The target was a peptidoglycan binding-like domain-containing protein from Campylobacterales.

Target sequence, possibly one domain of the protein: MKQREAKVSFQALSMGESGTMVYIVQKILNTIGYELKEDGIFSFKTQKAVKEFQETKDTLLVDGIVGYKTMKAIDEMSSISQIDK

Starting nanobody, numbered sequentially along the chain: QVQLVESGGGLVQAGASLRLSCAASGSLSGIRILRAGWYRQAPGKQRELVAAIGSFGDRINYADSVKGRFTISRDRAKNMVYLQMNSLKPEDTAVYYCNFKLLTKRNLYNSWGQGTQVTVSS

Computed backbone of the complex, before any changes:
């Protein structure tokens, strides 16, 4: 399966999931400015933030799912926000 | 190029109310407005925070001097942010500026409006 195996052990994150990776996504989105609760629970607000972020990128599907491309884009933007102070 | 336009200022007597509006204009395709707020600056003083509101309409913060009198709100669909100013005092006289944190394809930055004058007479 090219999408699932191309990014070895990459697992998409979506509404209803919880755990350390959800917490990390929330923390990175908060560095950008979304002000989510960093509870490691992929709730409706987390999904809304992901969808709104995806809407700012030409190459992302607006599905509220944090796959490889979305994760990469979020990480890249969070690095820019720390430089801008 | 997003431009912020404040409106709703004016001259009023103490005790009156005003409602300020801030609109984002220009091309908003691929742009999201995150935290937004109102600041004010009186002559000879530094610009100070009046009220701020998070991207989802929560995480609201007020300056102590305006708590209970001012209410910030937003309409996310219209990209509008409002400041309802009740029980106005002469000390509220200032130029009021709106501020939006903007997320674009390539950048995060704060954008400021040109300001709207609020004058409160005794």
């Amino acid at each position: 399966m090219k999408q699932r195996e191309a990014k070895v052990s990459f697992q998409a994150l979506s509404m209803g999931e919880s755990g350390t990776m959800v917490y990390i996504v929330q923390k990175i989105l908060n560095t950008i400015g979304y002000e989510l609760k960093e509870d490691g629970i992929f709730s409706f607000k987390t999904q809304k933030a992901v969808k709104e972020f995806q809407e700012t990128k030409d190459t992302l599907l607006v599905d509220g799912i944090v796959g490889y491309k979305t994760m990469k884009a979020i990480d890249e933007m969070s690095s820019i926000s720390q430089i801008d102070k | 190029q997003v431009q912020l336009v404040e409106s709703g200022g004016g001259l009023v007597q103490a005790g009156a109310s005003l409602r300020l509006s801030c609109a984002a204009s220009g091309s908003l395709s691929g742009i999201r407005i995150l935290r937004a707020g109102w600041y004010r600056q009186a002559p000879g003083k530094q610009r100070e925070l009046v009220a701020a509101i998070g991207s989802f309409g929560d995480r609201i913060n007020y300056a102590d001097s305006v708590k209970g009198r001012f209410t910030i709100s937003r309409d996310r669909a219209k990209n509008m942010v409002y400041l309802q100013m009740n029980s106005l005092k002469p000390e509220d006289t200032a130029v009021y500026y709106c501020n939006f944190k903007l997320l674009t394809k390539r950048n995060l930055y704060n954008s400021w409006g040109q300001g709207t004058q609020v004058t409160v007479s005794s």

All structures and effects on binding came from computed models of the complex, not from measurements.

Per the model, binding after L34->P moved downward relative to the starting nanobody. In CDR1, L34 had rested against target I32, G33 and Y34, and the proline mutant could not be placed reliably on the target. Proline restricts the backbone and may have altered the loop in this background. The starting design remained the current lead.

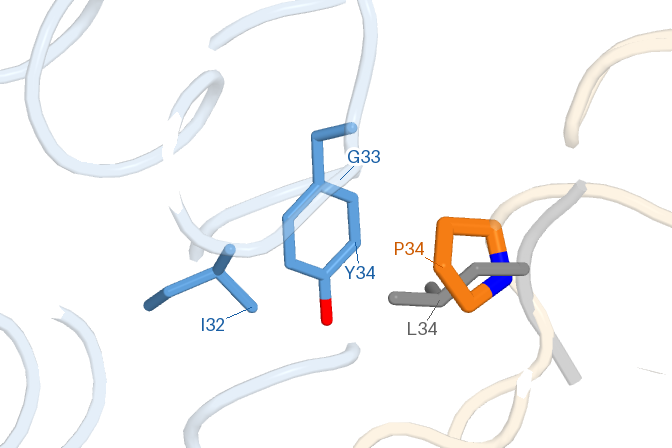
L34->P laid onto the earlier pose, with the old side chain gray, the new one orange, and target I32, G33 and Y34 blue. Each close-up shows one of several predicted models, with close polar atoms joined by dashes; only those that persist from model to model count as bonds in the text.

When introduced into the current lead, N107->Y impaired predicted binding. N107 in CDR3 had only grazed target M77, and the mutant had no dependable binding orientation. With so little contact to lose, the cause was unclear, though the larger ring may have been hard to accommodate. The mutation was dropped.

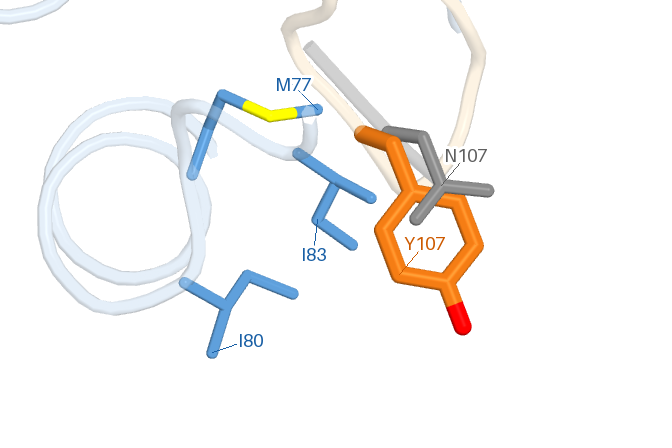
N107->Y beside target M77, I80 and I83.

Following K101->R and K105->R in CDR3, predicted binding was enhanced, and this mutant became the current lead. Both arginines repeated the lysines' contacts: R101 hydrogen-bonded to the backbone of target I32, while R105 kept a backbone hydrogen bond to target K57 and a salt bridge with target D58. Binder R32 lost its packing against target E55. These contacts did not explain the gain.

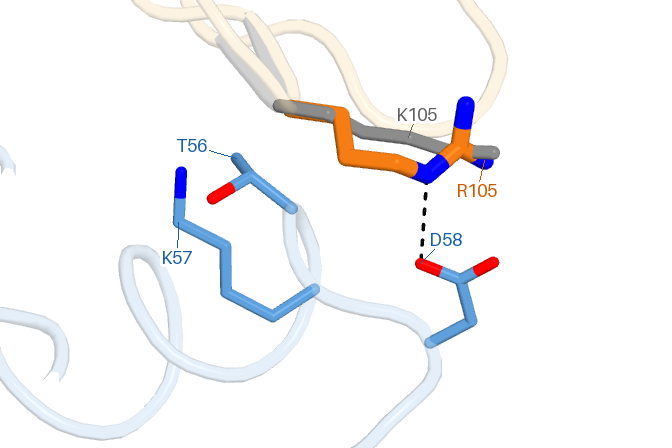
K105->R near target T56, K57 and D58.

When L34->P and G54->N were introduced together, the model showed tighter binding. P34 covered target I32, G33 and Y34 as leucine had. In CDR2, where glycine had only brushed target E35, N54 hydrogen-bonded to the backbone of target Y34. Binder S55 also settled against Y34, and binder R35 shifted its packing from target E35 to G33. Since proline alone had hurt the starting design, its effect apparently depended on the surrounding sequence. Both mutations were carried forward.

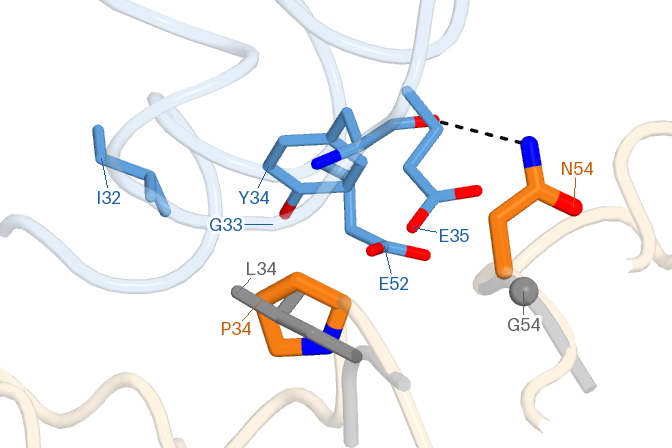
L34->P and G54->N with target I32, G33, Y34, E35 and E52.

R32->K, R35->K and R101->W amounted to a predicted improvement, and all three entered the current lead. The CDR1 lysines preserved the salt bridges, K32 with target E55 and K35 with target E35. Position 101 traded a hydrogen bond, by then to the backbone of target T31, for packing against target I32, G33 and I83. Binder L108 and N110 also reached I83, and L108 formed a backbone hydrogen bond with target Q82. A broad ring plausibly suited this nonpolar patch, though tryptophan was not tested alone.

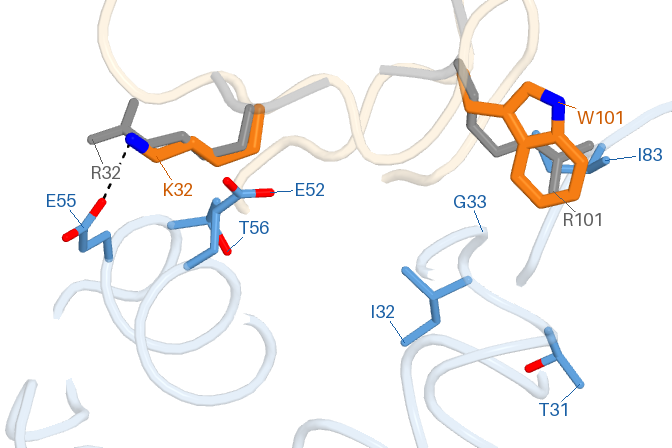
R32->K and R101->W with target I32, G33, E52, E55, T56 and I83.

With N54->G and W101->K, affinity was expected to decrease. Glycine gave up the hydrogen bond to the backbone of target Y34. Lysine bonded to the backbone of target T31 and still met I32, but no longer covered G33 or I83. The backbone bonds from binder T104 to target K57 and binder L108 to target Q82 also disappeared. Either mutation could have been responsible, and neither was kept.

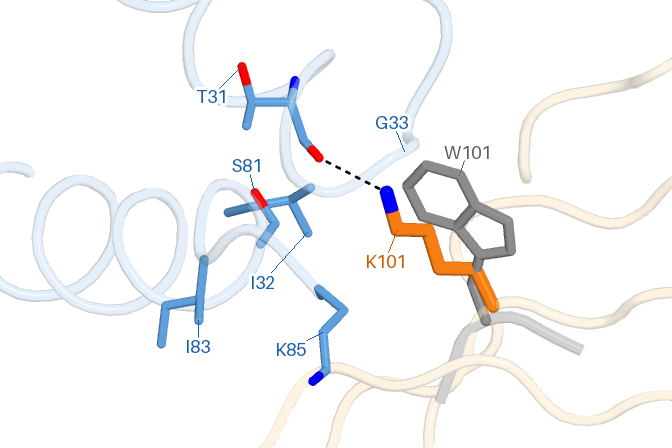
W101->K among target T31, I32, G33, S81, I83 and K85.

Modelled binding after K32->R and L103->Y fell far below that of the current lead, and no reliable complex emerged. K32 had paired with target E55, while L103 in CDR3 had nestled among target I32, F53, T56 and M77. Arginine had served at position 32 in earlier leads, so a bulky, more polar tyrosine at 103 seemed the likelier problem. The pair was discarded.

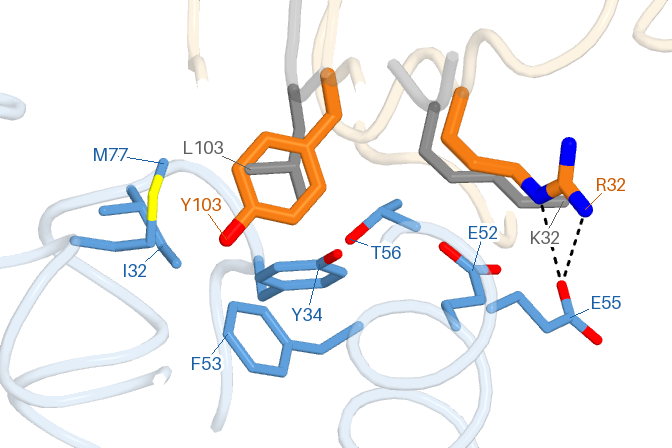
K32->R and L103->Y with target I32, E52, F53, E55, T56 and M77.

Placed in the current lead, K32->L and Y109->T severely impaired predicted binding, leaving the nanobody without a convincing position. K32 had lain along target E52, E55 and T56, and leucine could not replace its salt bridge on that acidic helix face. Y109 in CDR3 had only skimmed target Q82 and I83, but might have supported its own loop. Neither mutation was retained.

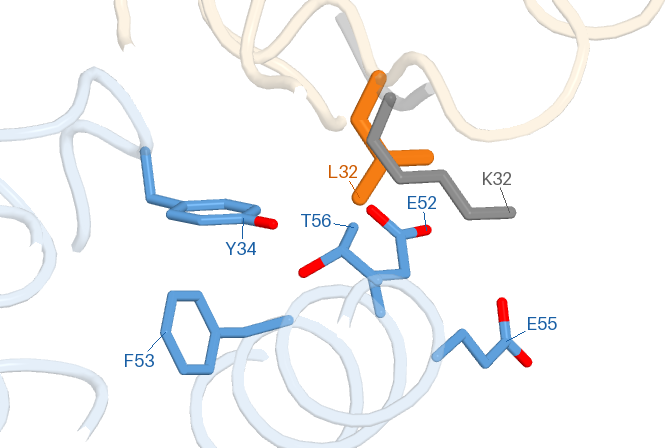
K32->L facing target Y34, E52, F53, E55 and T56.

Following K32->R, P34->L and W101->L, computed binding was greatly reduced, with no trustworthy arrangement of the complex. P34 and W101 had both covered target I32 and G33, with the tryptophan extending to I83. R32 and L34 had been tolerated in the starting design, so the smaller side chain at 101 or the combination itself may have been at fault. The current lead stood.

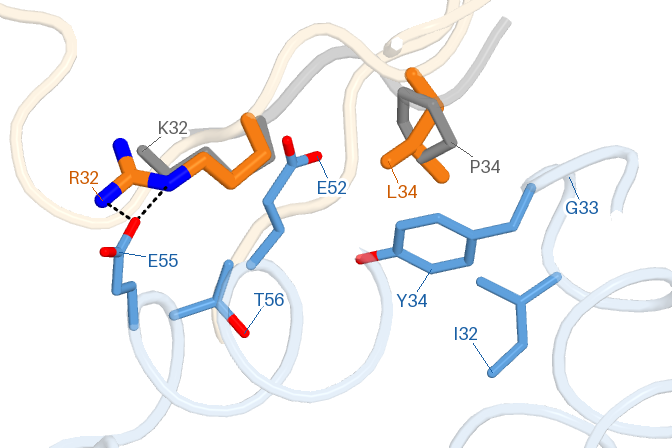
K32->R and P34->L with target I32, G33, Y34, E52, E55 and T56.

When P34->L, S55->N and F56->Y were introduced, the prediction was much looser binding, and the mutant was set aside. All three original residues had touched target Y34. In CDR2, S55 had also hydrogen-bonded to target E52, and F56 had leaned on target K48, A49 and E52. Larger side chains may have crowded this area, but the mutant's placement was too uncertain to tell.

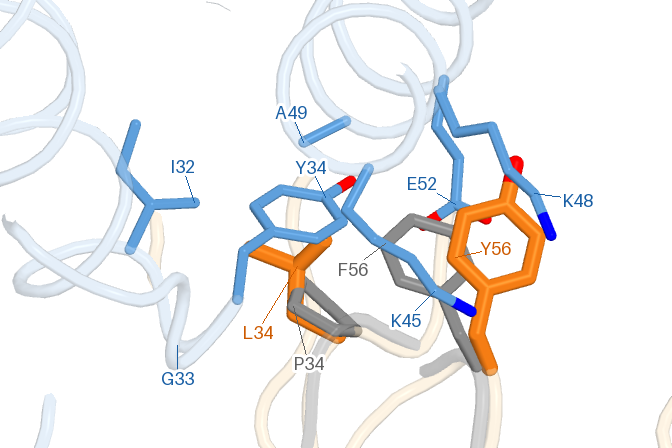
P34->L and F56->Y laid onto the earlier pose, near target I32, G33, Y34, K48, A49 and E52.

S55->R alone was a large predicted setback and was not kept. Serine had fitted against target Y34 while bonding to E52. Arginine instead reached the backbone of target N30 and lay against T31 and G33. The nanobody shifted, separating binder K32 from target T56, binder P34 from target Y34 and binder K35 from target G33. The original site probably lacked room for so long a side chain.

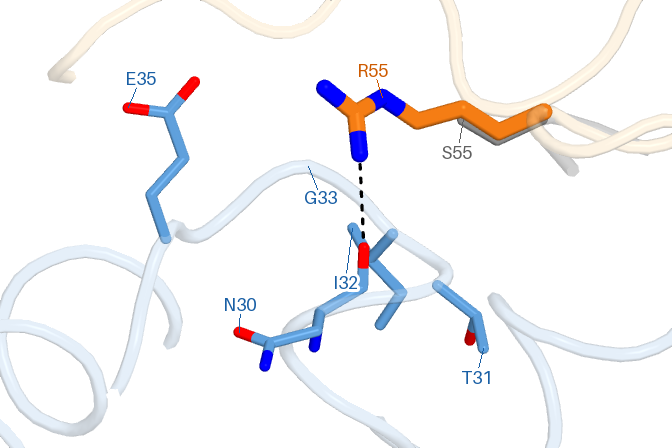
S55->R with the old binder laid onto the new pose, near target N30, T31, I32, G33 and E35.

With K35->R and N54->S, affinity was predicted to decrease sharply. K35 had formed a salt bridge with target E35, and N54 had bonded to the backbone of target Y34, whereas neither replacement held a consistent contact. Because arginine had made that salt bridge in earlier leads, one possible explanation was that serine was too short to reach the target backbone. The current lead was unchanged.

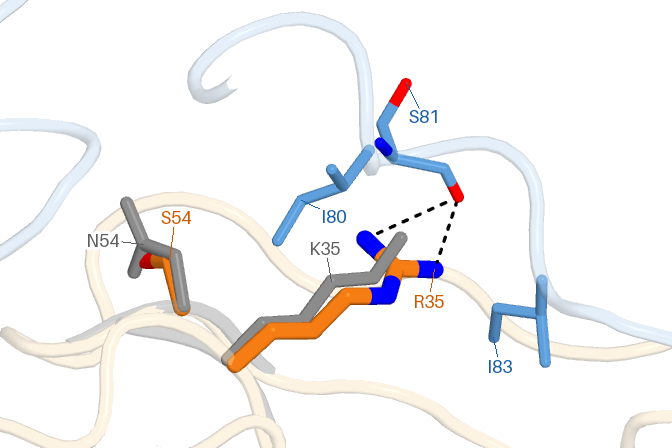
K35->R and N54->S with the old binder laid onto the new pose, alongside target I80, S81 and I83.

According to the model, binding after F56->Y and L108->M moved steeply downward from the current lead, and the mutant was dropped. F56 had lain between target Y34 and the helix carrying K48, while L108 in CDR3 had contacted target I32, M77, S81 and I83. Both mutations were chemically conservative, which suggested a close fit at one or both sites, but there was no credible complex to show which.

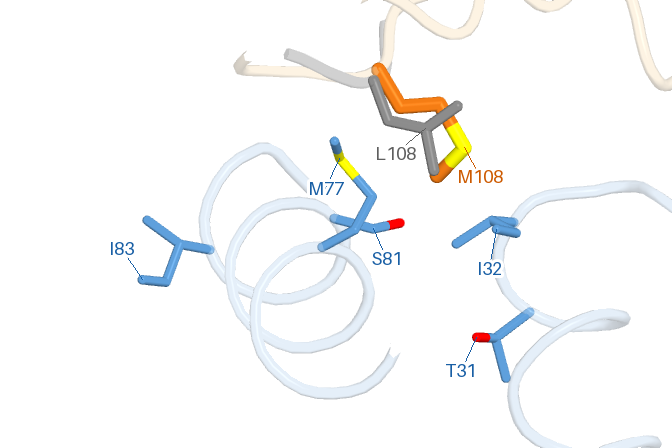
L108->M beside target T31, I32, M77, S81 and I83.

Once added to the current lead, S55->N and D58->K in CDR2 strongly impaired modelled binding and left the orientation unresolved. Binder D58 had formed a salt bridge with target K45, so lysine would have brought like charges together. Asparagine may also have disturbed the fit that S55 had against target Y34 and E52. Neither mutation went forward.

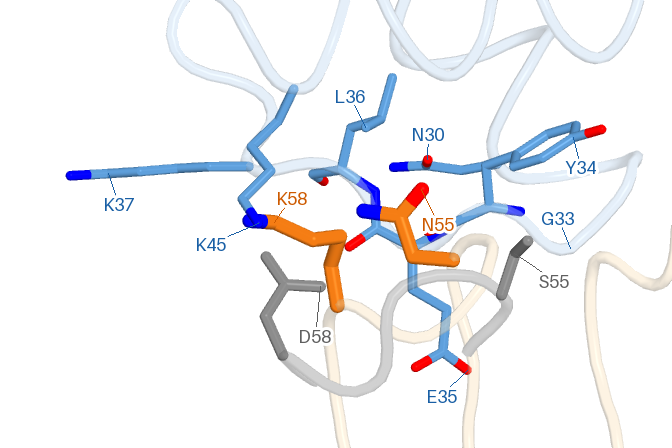
S55->N and D58->K laid onto the earlier pose, near target N30, Y34, E35, K37 and K45.

Following R59->Y in CDR2, predicted binding was enhanced, and the mutant became the current lead. Arginine had rested against target E35 and hydrogen-bonded to its backbone, whereas tyrosine kept only the packing. A less flexible side chain may have covered that surface at a lower cost in freedom of movement, but the contacts alone did not account for the improvement.

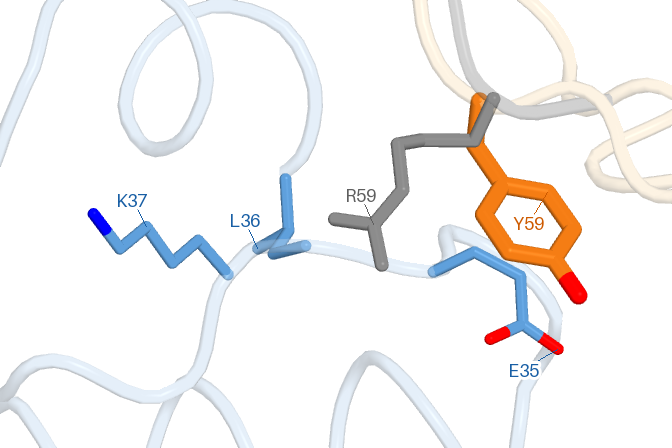
R59->Y next to target E35, L36 and K37.

When F56->L and L108->I were introduced, the model gave looser binding, and the pair was rejected. I108 preserved leucine's contacts, including the backbone bond to target Q82. L56 touched target K45 and K48 but lost the ring's contacts with Y34, A49 and E52. This pointed to position 56 as the likelier cause, without isolating it.

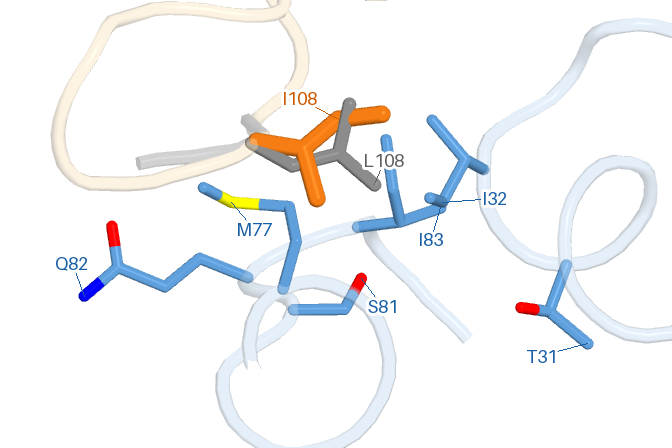
L108->I among target T31, I32, M77, S81, Q82 and I83.

P34->L, F56->E and L103->I added up to a major predicted setback, with no well-defined complex, and were not retained. Glutamate would have replaced the ring against target Y34 with a negative charge near target E52. Isoleucine, branched closer to the backbone, may have fitted poorly among target I32, F53, T56 and M77, and CDR1 lost its proline over target G33. These effects could not be separated.

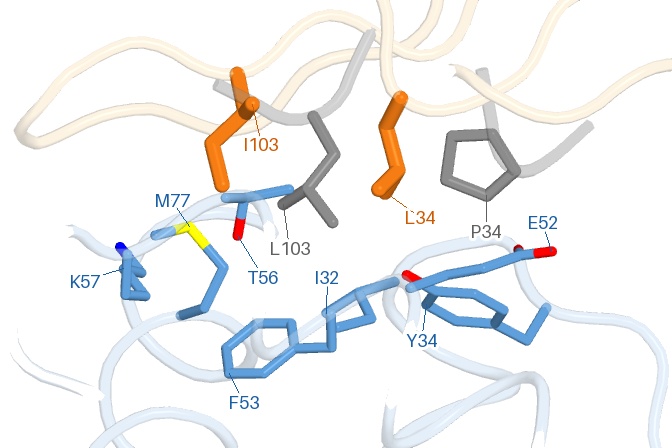
P34->L and L103->I with target I32, Y34, F53, T56 and M77.

With N54->D, affinity was expected to decrease greatly, so the current lead stayed. Aspartate remained against target E35 and gained a salt bridge with target K45, but lost the hydrogen bond to the backbone of target Y34. Although similar in size to asparagine, its side chain cannot donate that bond, and it brought a negative charge beside E35. Those costs apparently outweighed the new salt bridge.

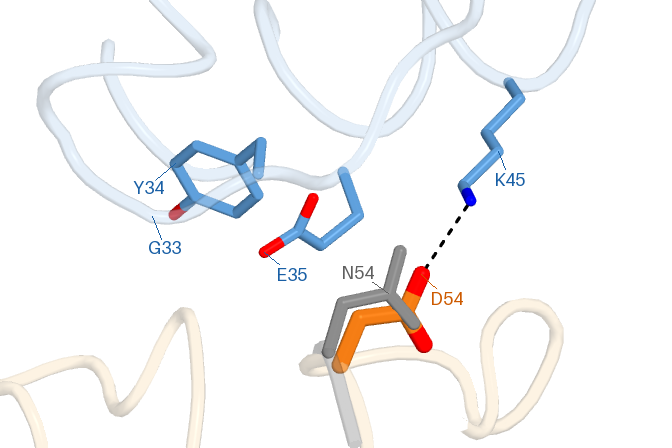
N54->D near target G33, Y34, E35 and K45.

The best design overall carried R32->K, L34->P, R35->K, G54->N, R59->Y, K101->W and K105->R. Its interface was modelled with confidence, and it was predicted to bind far better than the starting nanobody.

Final sequence: QVQLVESGGGLVQAGASLRLSCAASGSLSGIKIPKAGWYRQAPGKQRELVAAINSFGDYINYADSVKGRFTISRDRAKNMVYLQMNSLKPEDTAVYYCNFWLLTRRNLYNSWGQGTQVTVSS

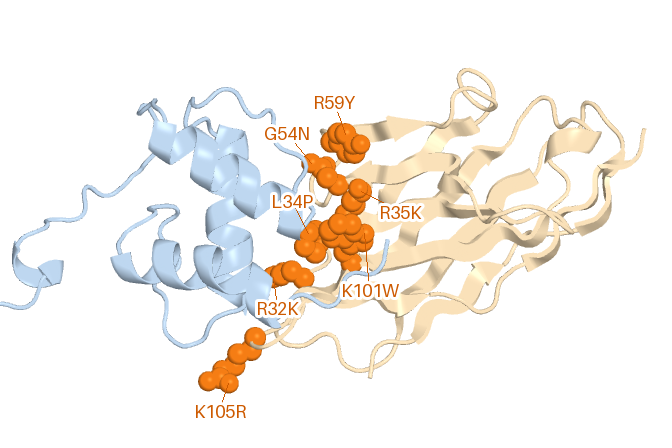
The final complex, with the target pale blue, the binder pale orange, and side chains that differ from the start as orange spheres.

The predictions favored a binder that surrounded the target's I32 to E35 stretch with all three CDRs. In CDR3, this meant a large aromatic at 101 and leucines at 103 and 108, together covering target I32, F53, M77 and I83. Backbone hydrogen bonds to target K57 and Q82 flanked that patch. In CDR2, the models preferred a neutral hydrogen-bond donor at 54, a small polar residue at 55, phenylalanine at 56 and tyrosine at 59. Proline at CDR1 position 34 was favored only alongside other mutations.

Around this core, the favored designs matched the target's charges, with binder K32, K35, R105 and framework R76 pairing with target E55, E35, D58 and E52, respectively, and the binder's own D58 lying by target K45. The clearest things to avoid, each tested singly, were aspartate at 54, arginine at 55 and tyrosine at 107. Combined mutants argued less directly against removing the positive charge at 32, reversing the charge at 58, shrinking W101, or replacing F56 or L103.